The target is a LytTr DNA-binding domain protein from Clostridia.

Target sequence: MNKLKVTLNHIEEEKQENAILNLHKSNQHSDEIISYLEKENFRTENIACTVDGKLHYVPFFEIIFIESSSNIQILHTQNNSYKCSKRLYELEKILPTYFLRISKSSILNLRYVSVYKPAASGLMKAELINGQEVYISRNYVKKLKEVLTGGK

Starting binder sequence: SKEEKLKELISKMRELIREMDNEGFSKDKFKEFLSLFEQYRELAEGSSEENEELAARFALMFAVLAAEAENQ

Co-folded model of the target and the binder:
Amino acid sequence: MNKLKVTLNHIEEEKQENAILNLHKSNQHSDEIISYLEKENFRTENIACTVDGKLHYVPFFEIIFIESSSNIQILHTQNNSYKCSKRLYELEKILPTYFLRISKSSILNLRYVSVYKPAASGLMKAELINGQEVYISRNYVKKLKEVLTGGK
Amino acid sequence: SKEEKLKELISKMRELIREMDNEGFSKDKFKEFLSLFEQYRELAEGSSEENEELAARFALMFAVLAAEAENQ
Repeated sequence: MNKLKVTLNHIEEEKQENAILNLHKSNQHSDEIISYLEKENFRTENIACTVDGKLHYVPFFEIIFIESSSNIQILHTQNNSYKCSKRLYELEKILPTYFLRISKSSILNLRYVSVYKPAASGLMKAELINGQEVYISRNYVKKLKEVLTGGK
Repeated sequence: SKEEKLKELISKMRELIREMDNEGFSKDKFKEFLSLFEQYRELAEGSSEENEELAARFALMFAVLAAEAENQ
């Protein structure tokens, strides 16, 4: 019984890139690998999620914000929402720093913010490029300040 | 160099945030922070991903300070 041999070749930029899978059989898992390659998901960091029982990879740059509701983490993109099994604290560890935990239940991609405005009671409101609005809690603004000043 | 200037700007912005946190809000220090942040944002654009990510965090901090300035 042999393991699949995998080789990475670096080729000249003028040559066309390709990938070939030589398998005795295909199944749901090999079809997922083919889809991953066809969608170019190997070129950028992403989060594996499920949609209707099927594996889907969501690139970091597509994620607008993430919320936790009823023990389910939901990744919001422009056109879709994806369920994720990772807890918010786990996501904080893997996401780049332009993602910020803004409340007990939410993580925001700061690159999607169009404008920040003060809100009632000293909260900060972030108006997003997609027209949505989210609120940043006072406690999480304080945490950001601590991180930026090198506090522990 | 570009990296040395970015580090200098970051250090100065951090110091201003610390000073205002410890000593209270200051419009003069806020204006200085704004000037440094504008320089940082311009210089960080197109540099490393790490610098651009940090710029996004400073942008939120700028918005927090600007809101505080309006309440003074």

All structures and effects on binding described here are a model's predictions, plausible but not measured.

## Mutant 1: positions 14, 18, 53 and 57

The starting binder receives R to T at position 14, R to G at 18, E to D at 53 and R to L at 57. Predicted binding is far weaker, so the starting design remains the current lead.

In that design, R14 and R18 on helix 1 hydrogen-bond to the backbone of target L148 and T149, respectively. On helix 3, E53 bonds to target T97, and R57 to the backbone of target T97 and F99. The mutant cannot be placed reliably on the target. Losing three hydrogen-bonding arginines is a plausible cause, though no substitution is isolated.

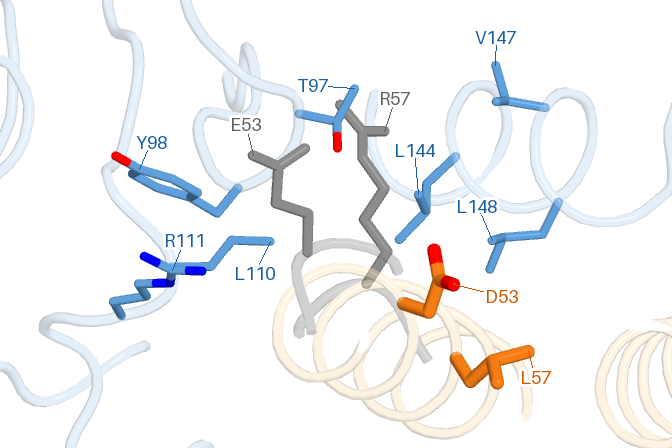
R to L at 57 and E to D at 53, laid onto the earlier pose near target T97, Y98 and L144, with old side chains gray, new ones orange and target residues blue. Dashes in these pictures mark polar contacts in a single prediction; the text counts only contacts that most of the models share.

## Mutant 2: positions 14, 17, 53 and 57

This mutant combines R to M at position 14, I to W at 17, E to I at 53 and R to Y at 57. The calculation strongly disfavors it, and it is dropped.

Binder I17 originally rests against target K145 and T149, where tryptophan may be too bulky. The other substitutions trade charged hydrogen-bonding groups for more hydrophobic ones. With no dependable pose, either explanation is tentative.

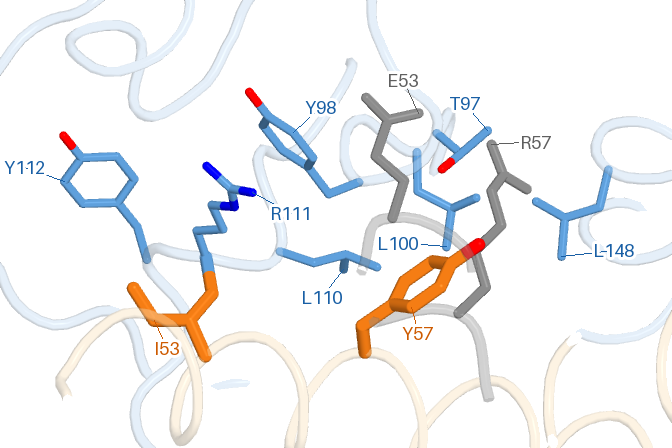
R to Y at 57 and E to I at 53, with target T97, Y98, L110 and R111.

## Mutant 3: positions 14, 18, 58 and 60

The substitutions are R to D at position 14, R to S at 18, F to Y at 58 and L to R at 60. Predicted binding is greatly reduced, and the current lead stands.

In the lead, F58 lies against target L148, and L60 sits among target Y116, I136 and L144. Arginine would bring a charge into that hydrophobic patch, while the shortened helix 1 side chains probably cannot reach their backbone partners. The mutant's own contacts are too uncertain to read.

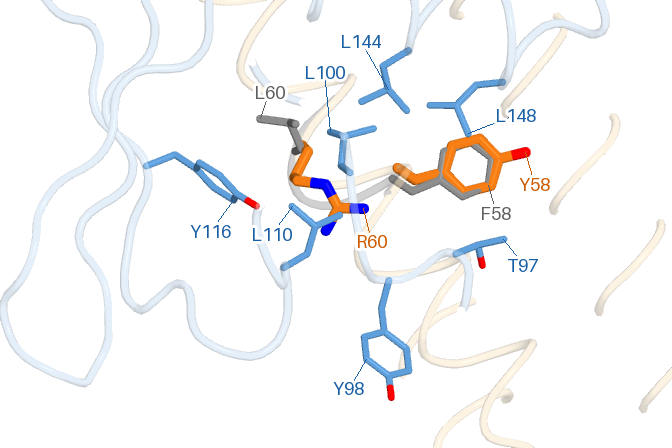
L to R at 60 and F to Y at 58, laid onto the earlier pose near target Y116, L144 and L148.

## Mutant 4: positions 49, 53, 58 and 61

Helix 3 takes E to W at position 49, E to N at 53, F to Y at 58 and M to Y at 61. The result is far inferior by the score and is not kept.

Binder E49 only grazes target Y98 and R111 in the lead, whereas M61 nestles against target L144, K145 and L148. A rigid tyrosine might crowd the space that flexible methionine fills, but no trustworthy pose emerges to support this.

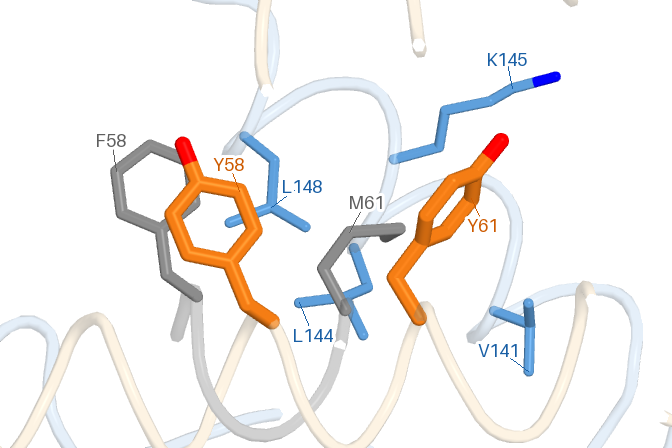
M to Y at 61 and F to Y at 58, with target V141, L144, K145 and L148.

## Mutant 5: position 57

R to L at position 57, now made alone, is predicted to diminish binding sharply. The lead keeps its arginine.

A leucine side chain cannot donate hydrogen bonds to the backbone of target T97 and F99, and the model no longer settles on a binding mode. Those bonds therefore appear to anchor helix 3. This substitution could by itself account for the outcome of mutant 1.

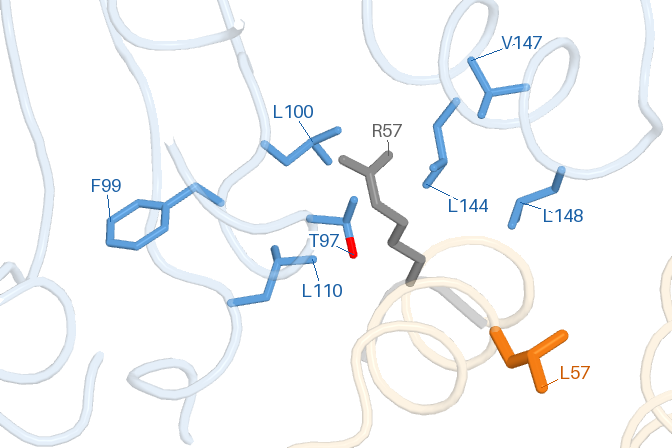
R to L at 57, laid onto the earlier pose near target T97, F99 and L144.

## Mutant 6: position 53

With E to D at position 53, predicted binding is improved, and this mutant becomes the current lead.

Glutamate hydrogen-bonds to target T97 and lies against T97 and Y98. Aspartate, one methylene shorter, gives up T97, keeps Y98 and forms a salt bridge with target R111. Since the charge is the same, the gain probably comes from placing the polar group where it can engage R111.

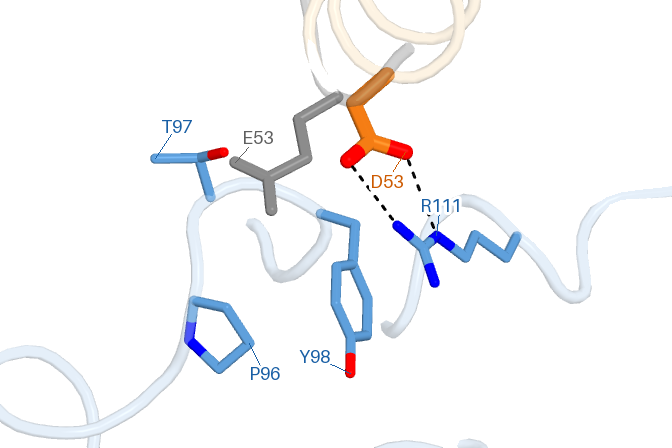
E to D at 53, with target T97, Y98 and R111.

## Mutant 7: positions 18, 56, 57 and 58

The new lead receives R to L at position 18, A to W at 56, R to Y at 57 and F to M at 58. The set is heavily disfavored by the calculation and is discarded.

Contacts remain plentiful. Binder W56 reaches target L110 and R111, M58 still meets target L148, and Y57 spreads over a patch including target L100, L110 and V147. However, Y57 bonds only to the target's T97 backbone, losing F99, and L18 loses the backbone bond to target T149. Binder I17 and D21 also stop packing against target K145, and V64 leaves target M124. The large rings may unseat the helices, so broader hydrophobic contact need not mean a better fit.

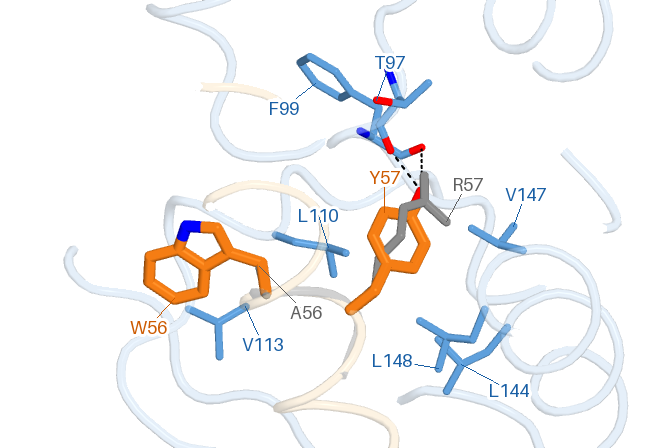
R to Y at 57 and A to W at 56, with target T97, F99, L110 and L144.

## Mutant 8: position 56

A to L at position 56 is predicted to boost binding, and it joins D53 in the current lead.

Alanine touches only target L110, while leucine also reaches target R111. A medium-sized aliphatic side chain seems to fill spare room here without disturbing neighboring contacts.

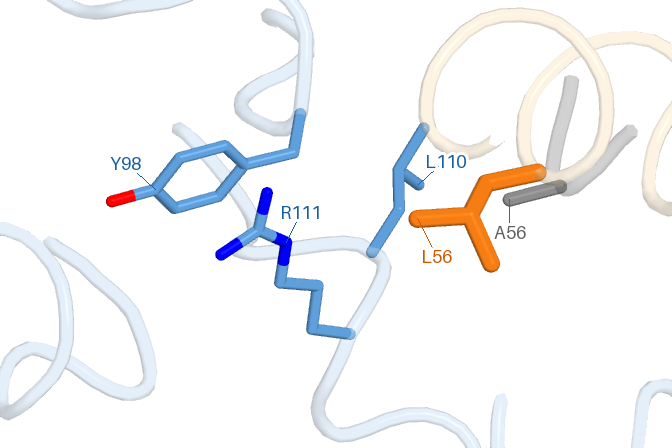
A to L at 56, with target Y98, L110 and R111.

## Mutant 9: position 57

R to K at position 57 leaves predicted binding essentially unchanged, so R57 stays.

Lysine keeps the backbone bond to target T97 and the contact with L144, but loses the bond to F99. Both it and binder I17 gain contact with target L148. Set beside the leucine result, this suggests that a long, positively charged hydrogen-bond donor matters more than the F99 bond itself.

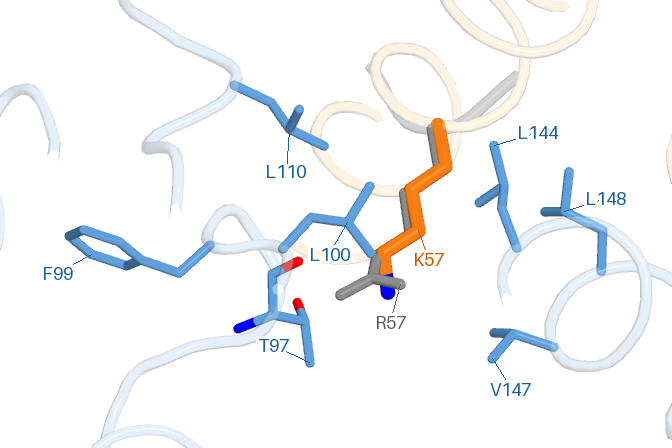
R to K at 57, with target T97, F99, L144 and L148.

## Mutant 10: position 69

The substitution is A to E at position 69, which the calculation neither favors nor disfavors. It is not carried forward.

Neither residue makes lasting contact with the target from this spot near the end of helix 3, so the added charge presumably faces solvent.

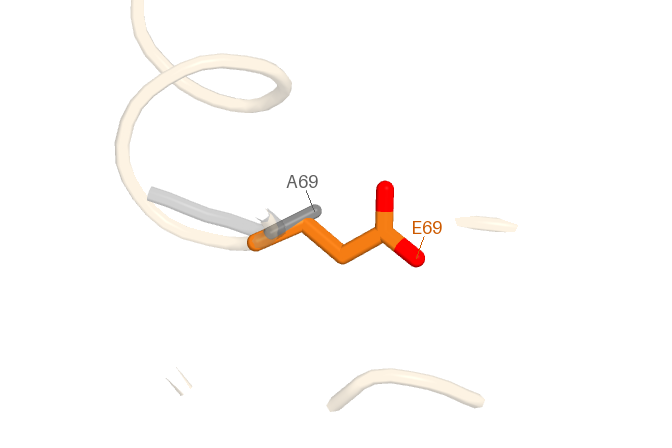
A to E at 69, with no target residue close enough to draw.

## Mutant 11: position 18

After R to E at position 18, predicted binding is about the same, and the lead is retained.

Glutamate still leans on target T149 but loses the hydrogen bond to its backbone. Tolerance of a charge reversal implies that this bond contributes little, and that its loss is probably not the main problem in mutants 1, 3 and 7.

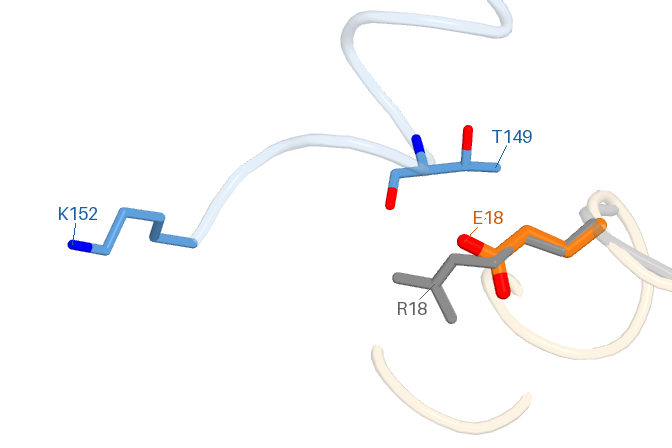
R to E at 18, with target T149 and K152.

## Mutant 12: positions 22, 53, 59 and 61

This mutant carries N to D at position 22, D to N at 53, A to R at 59 and M to I at 61. It is superior by the score, and all four substitutions enter the current lead.

Where binder A59 hardly reaches target Y116, R59 lies against it and hydrogen-bonds to the backbone of target V113 and S114. Binder N53 replaces the salt bridge to target R111 with hydrogen bonds to both R111 and T97, while resting on T97 and Y98. Binder I61 keeps methionine's partners, target L144, K145 and L148, and position 22 stays off the interface. The new bonds from positions 59 and 53 are the likeliest sources of the gain, but their shares cannot be separated.

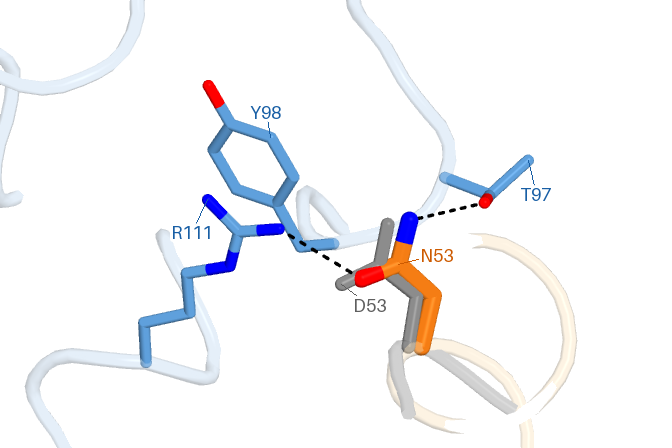
D to N at 53, with target T97, Y98 and R111.

## Mutant 13: position 57

R to K at position 57 is repeated on the new lead and comes out about level by the score. Arginine is retained.

Lysine again holds the backbone of target T97 and touches L144 while giving up F99. This time it gains no contact with target L148, so that extra packing seems unnecessary for lysine to stand in for arginine.

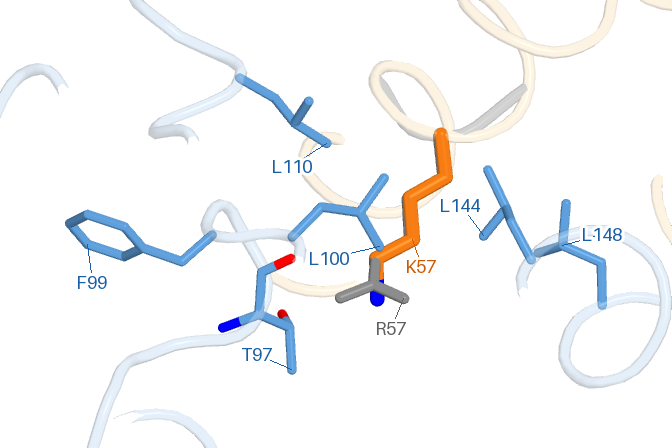
R to K at 57, with target T97, F99, L100 and L144.

## Mutant 14: position 21

D to S at position 21 makes little difference to predicted binding and is not adopted.

Aspartate forms a salt bridge with target K145, which serine merely brushes. The pair appears dispensable, as is common for surface salt bridges that compete with water.

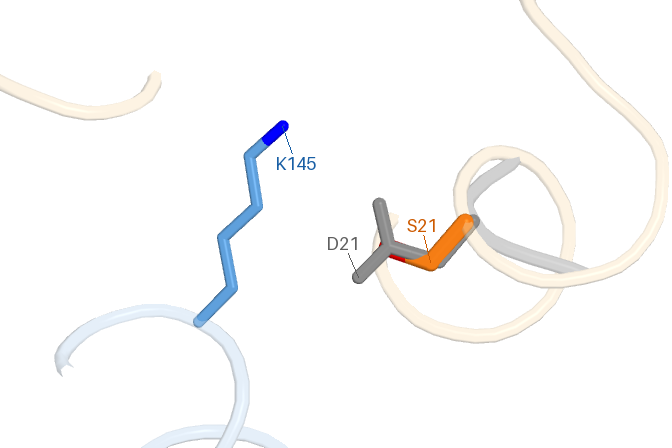
D to S at 21, with target K145.

## Mutant 15: positions 49, 53, 59 and 61

The substitutions are E to Q at position 49, N to Y at 53, R to Y at 59 and I to F at 61. Predicted binding is much weaker, leaving the lead in place.

Binder E49 forms a salt bridge with target R111 in the lead, and Q49 loses it. Binder Y53 and Y59 still touch target Y98 and Y116, respectively, but make none of their predecessors' hydrogen bonds. Binder F61 keeps target K145 and L148 but loses L144. Stripping out so many polar links probably contributes, although poor fit of the rings could too.

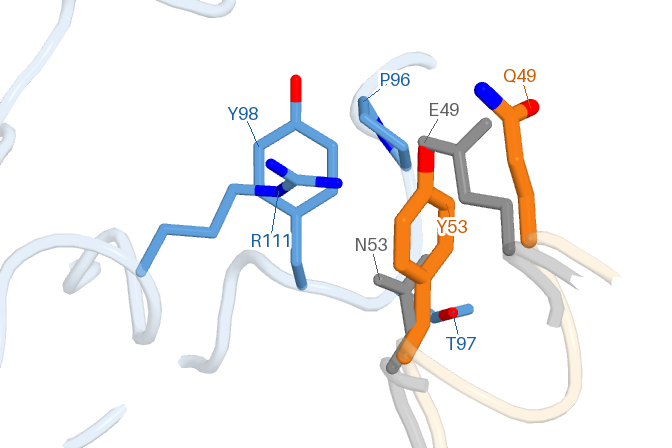
N to Y at 53 and E to Q at 49, with target T97, Y98 and R111.

## Mutant 16: position 58

F to Q at position 58 is predicted to diminish binding greatly, and F58 remains.

Phenylalanine covers target L148, whereas polar glutamine finds no stable partner. The binder shifts, and its R18 no longer rests on target T149. Although the ring touches just that leucine, its hydrophobic bulk appears to hold the pose, perhaps also by bracing the binder's own helices.

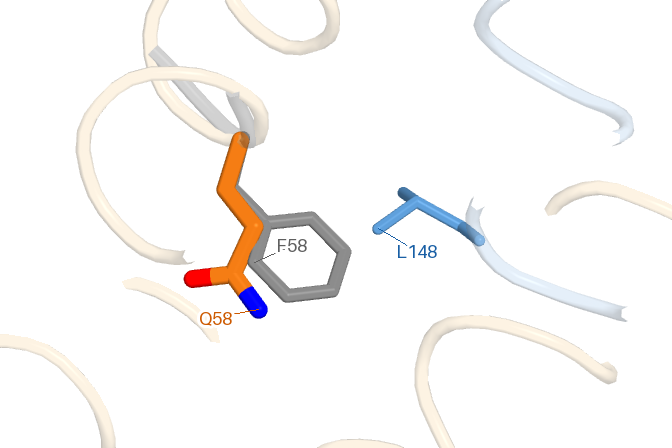
F to Q at 58, with target L148.

## Mutant 17: position 56

L to Y at position 56 is far inferior by the score, so the lead keeps leucine.

The contacts with target L110 and R111 disappear, and the binder adopts a different pose in which Y56 only skims target V115. A site that suits leucine better than alanine apparently lacks room for a rigid ring. This also casts suspicion on W56 in mutant 7, without proving it responsible.

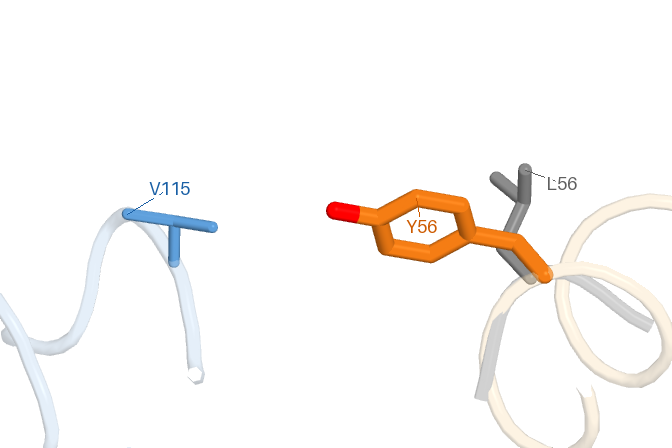
L to Y at 56, with the old binder laid onto the new pose near target V115.

## Mutant 18: position 65

With L to F at position 65, predicted binding holds roughly steady, and the lead does not change.

Leucine has no persistent target contact, and phenylalanine makes only a glancing one with target K145, apparently too peripheral to matter.

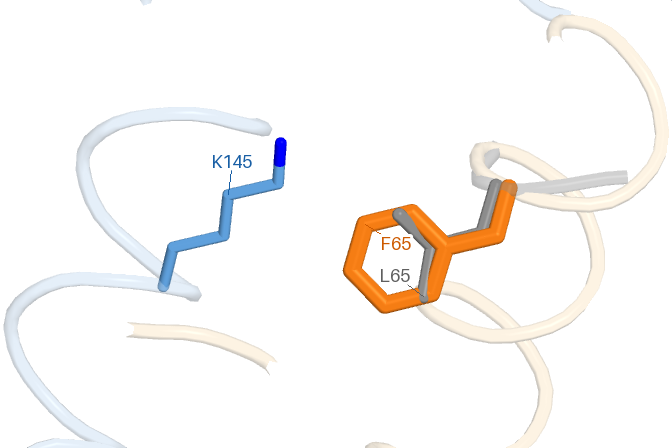
L to F at 65, with target K145.

## The final design

The best design is mutant 12, whose predicted binding is far stronger than the starting binder's and whose interface is confidently modelled. Relative to the start, it carries N to D at position 22, E to N at 53, A to L at 56, A to R at 59 and M to I at 61.

Final binder sequence: SKEEKLKELISKMRELIREMDDEGFSKDKFKEFLSLFEQYRELAEGSSEENENLALRFRLIFAVLAAEAENQ

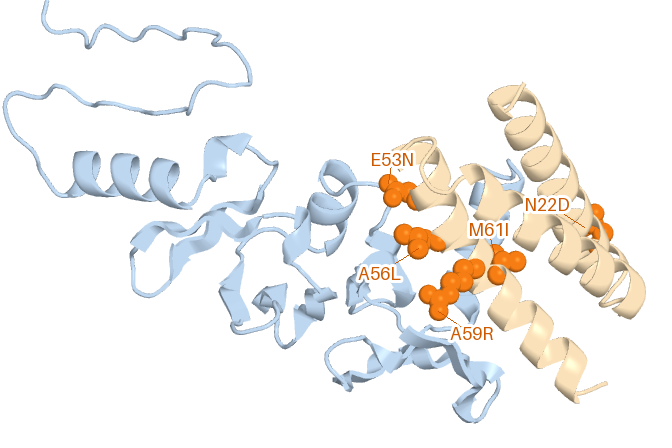
The whole final complex, with the target pale blue, the binder pale orange and side chains that differ from the start as orange spheres.

## What this target wants from a binder

The predictions favor a hydrophobic face on helix 3, bordered by hydrogen-bonding side chains. Single substitutions support a medium-sized aliphatic residue at 56, against target L110 and R111, and phenylalanine at 58, against target L148. Binder L60 and I61 cover target Y116, I136, L144 and L148, while A63, V64 and A67 extend the face toward target P118, M124 and V141. These five are supported by modelled contacts, without individual tests.

Among the polar positions, the calculation favors arginine or lysine at 57 to bond with the target's T97 backbone, and a short aspartate or asparagine at 53 to engage target R111, which binder E49 also pairs with. Arginine at 59, reaching the backbone of target V113 and S114, belongs to the best combination, though its own contribution is unknown. Helix 1 adds contacts around target K145, L148 and T149, but binder positions 18 and 21 tolerate the single substitutions tried, as do the peripheral 65 and 69.

The predictions argue against leucine at 57, glutamine at 58 and tyrosine at 56, each very costly alone. They also disfavor combinations that exchange several hydrogen-bonding residues for bulky hydrophobic ones and, less certainly, a charge at position 60.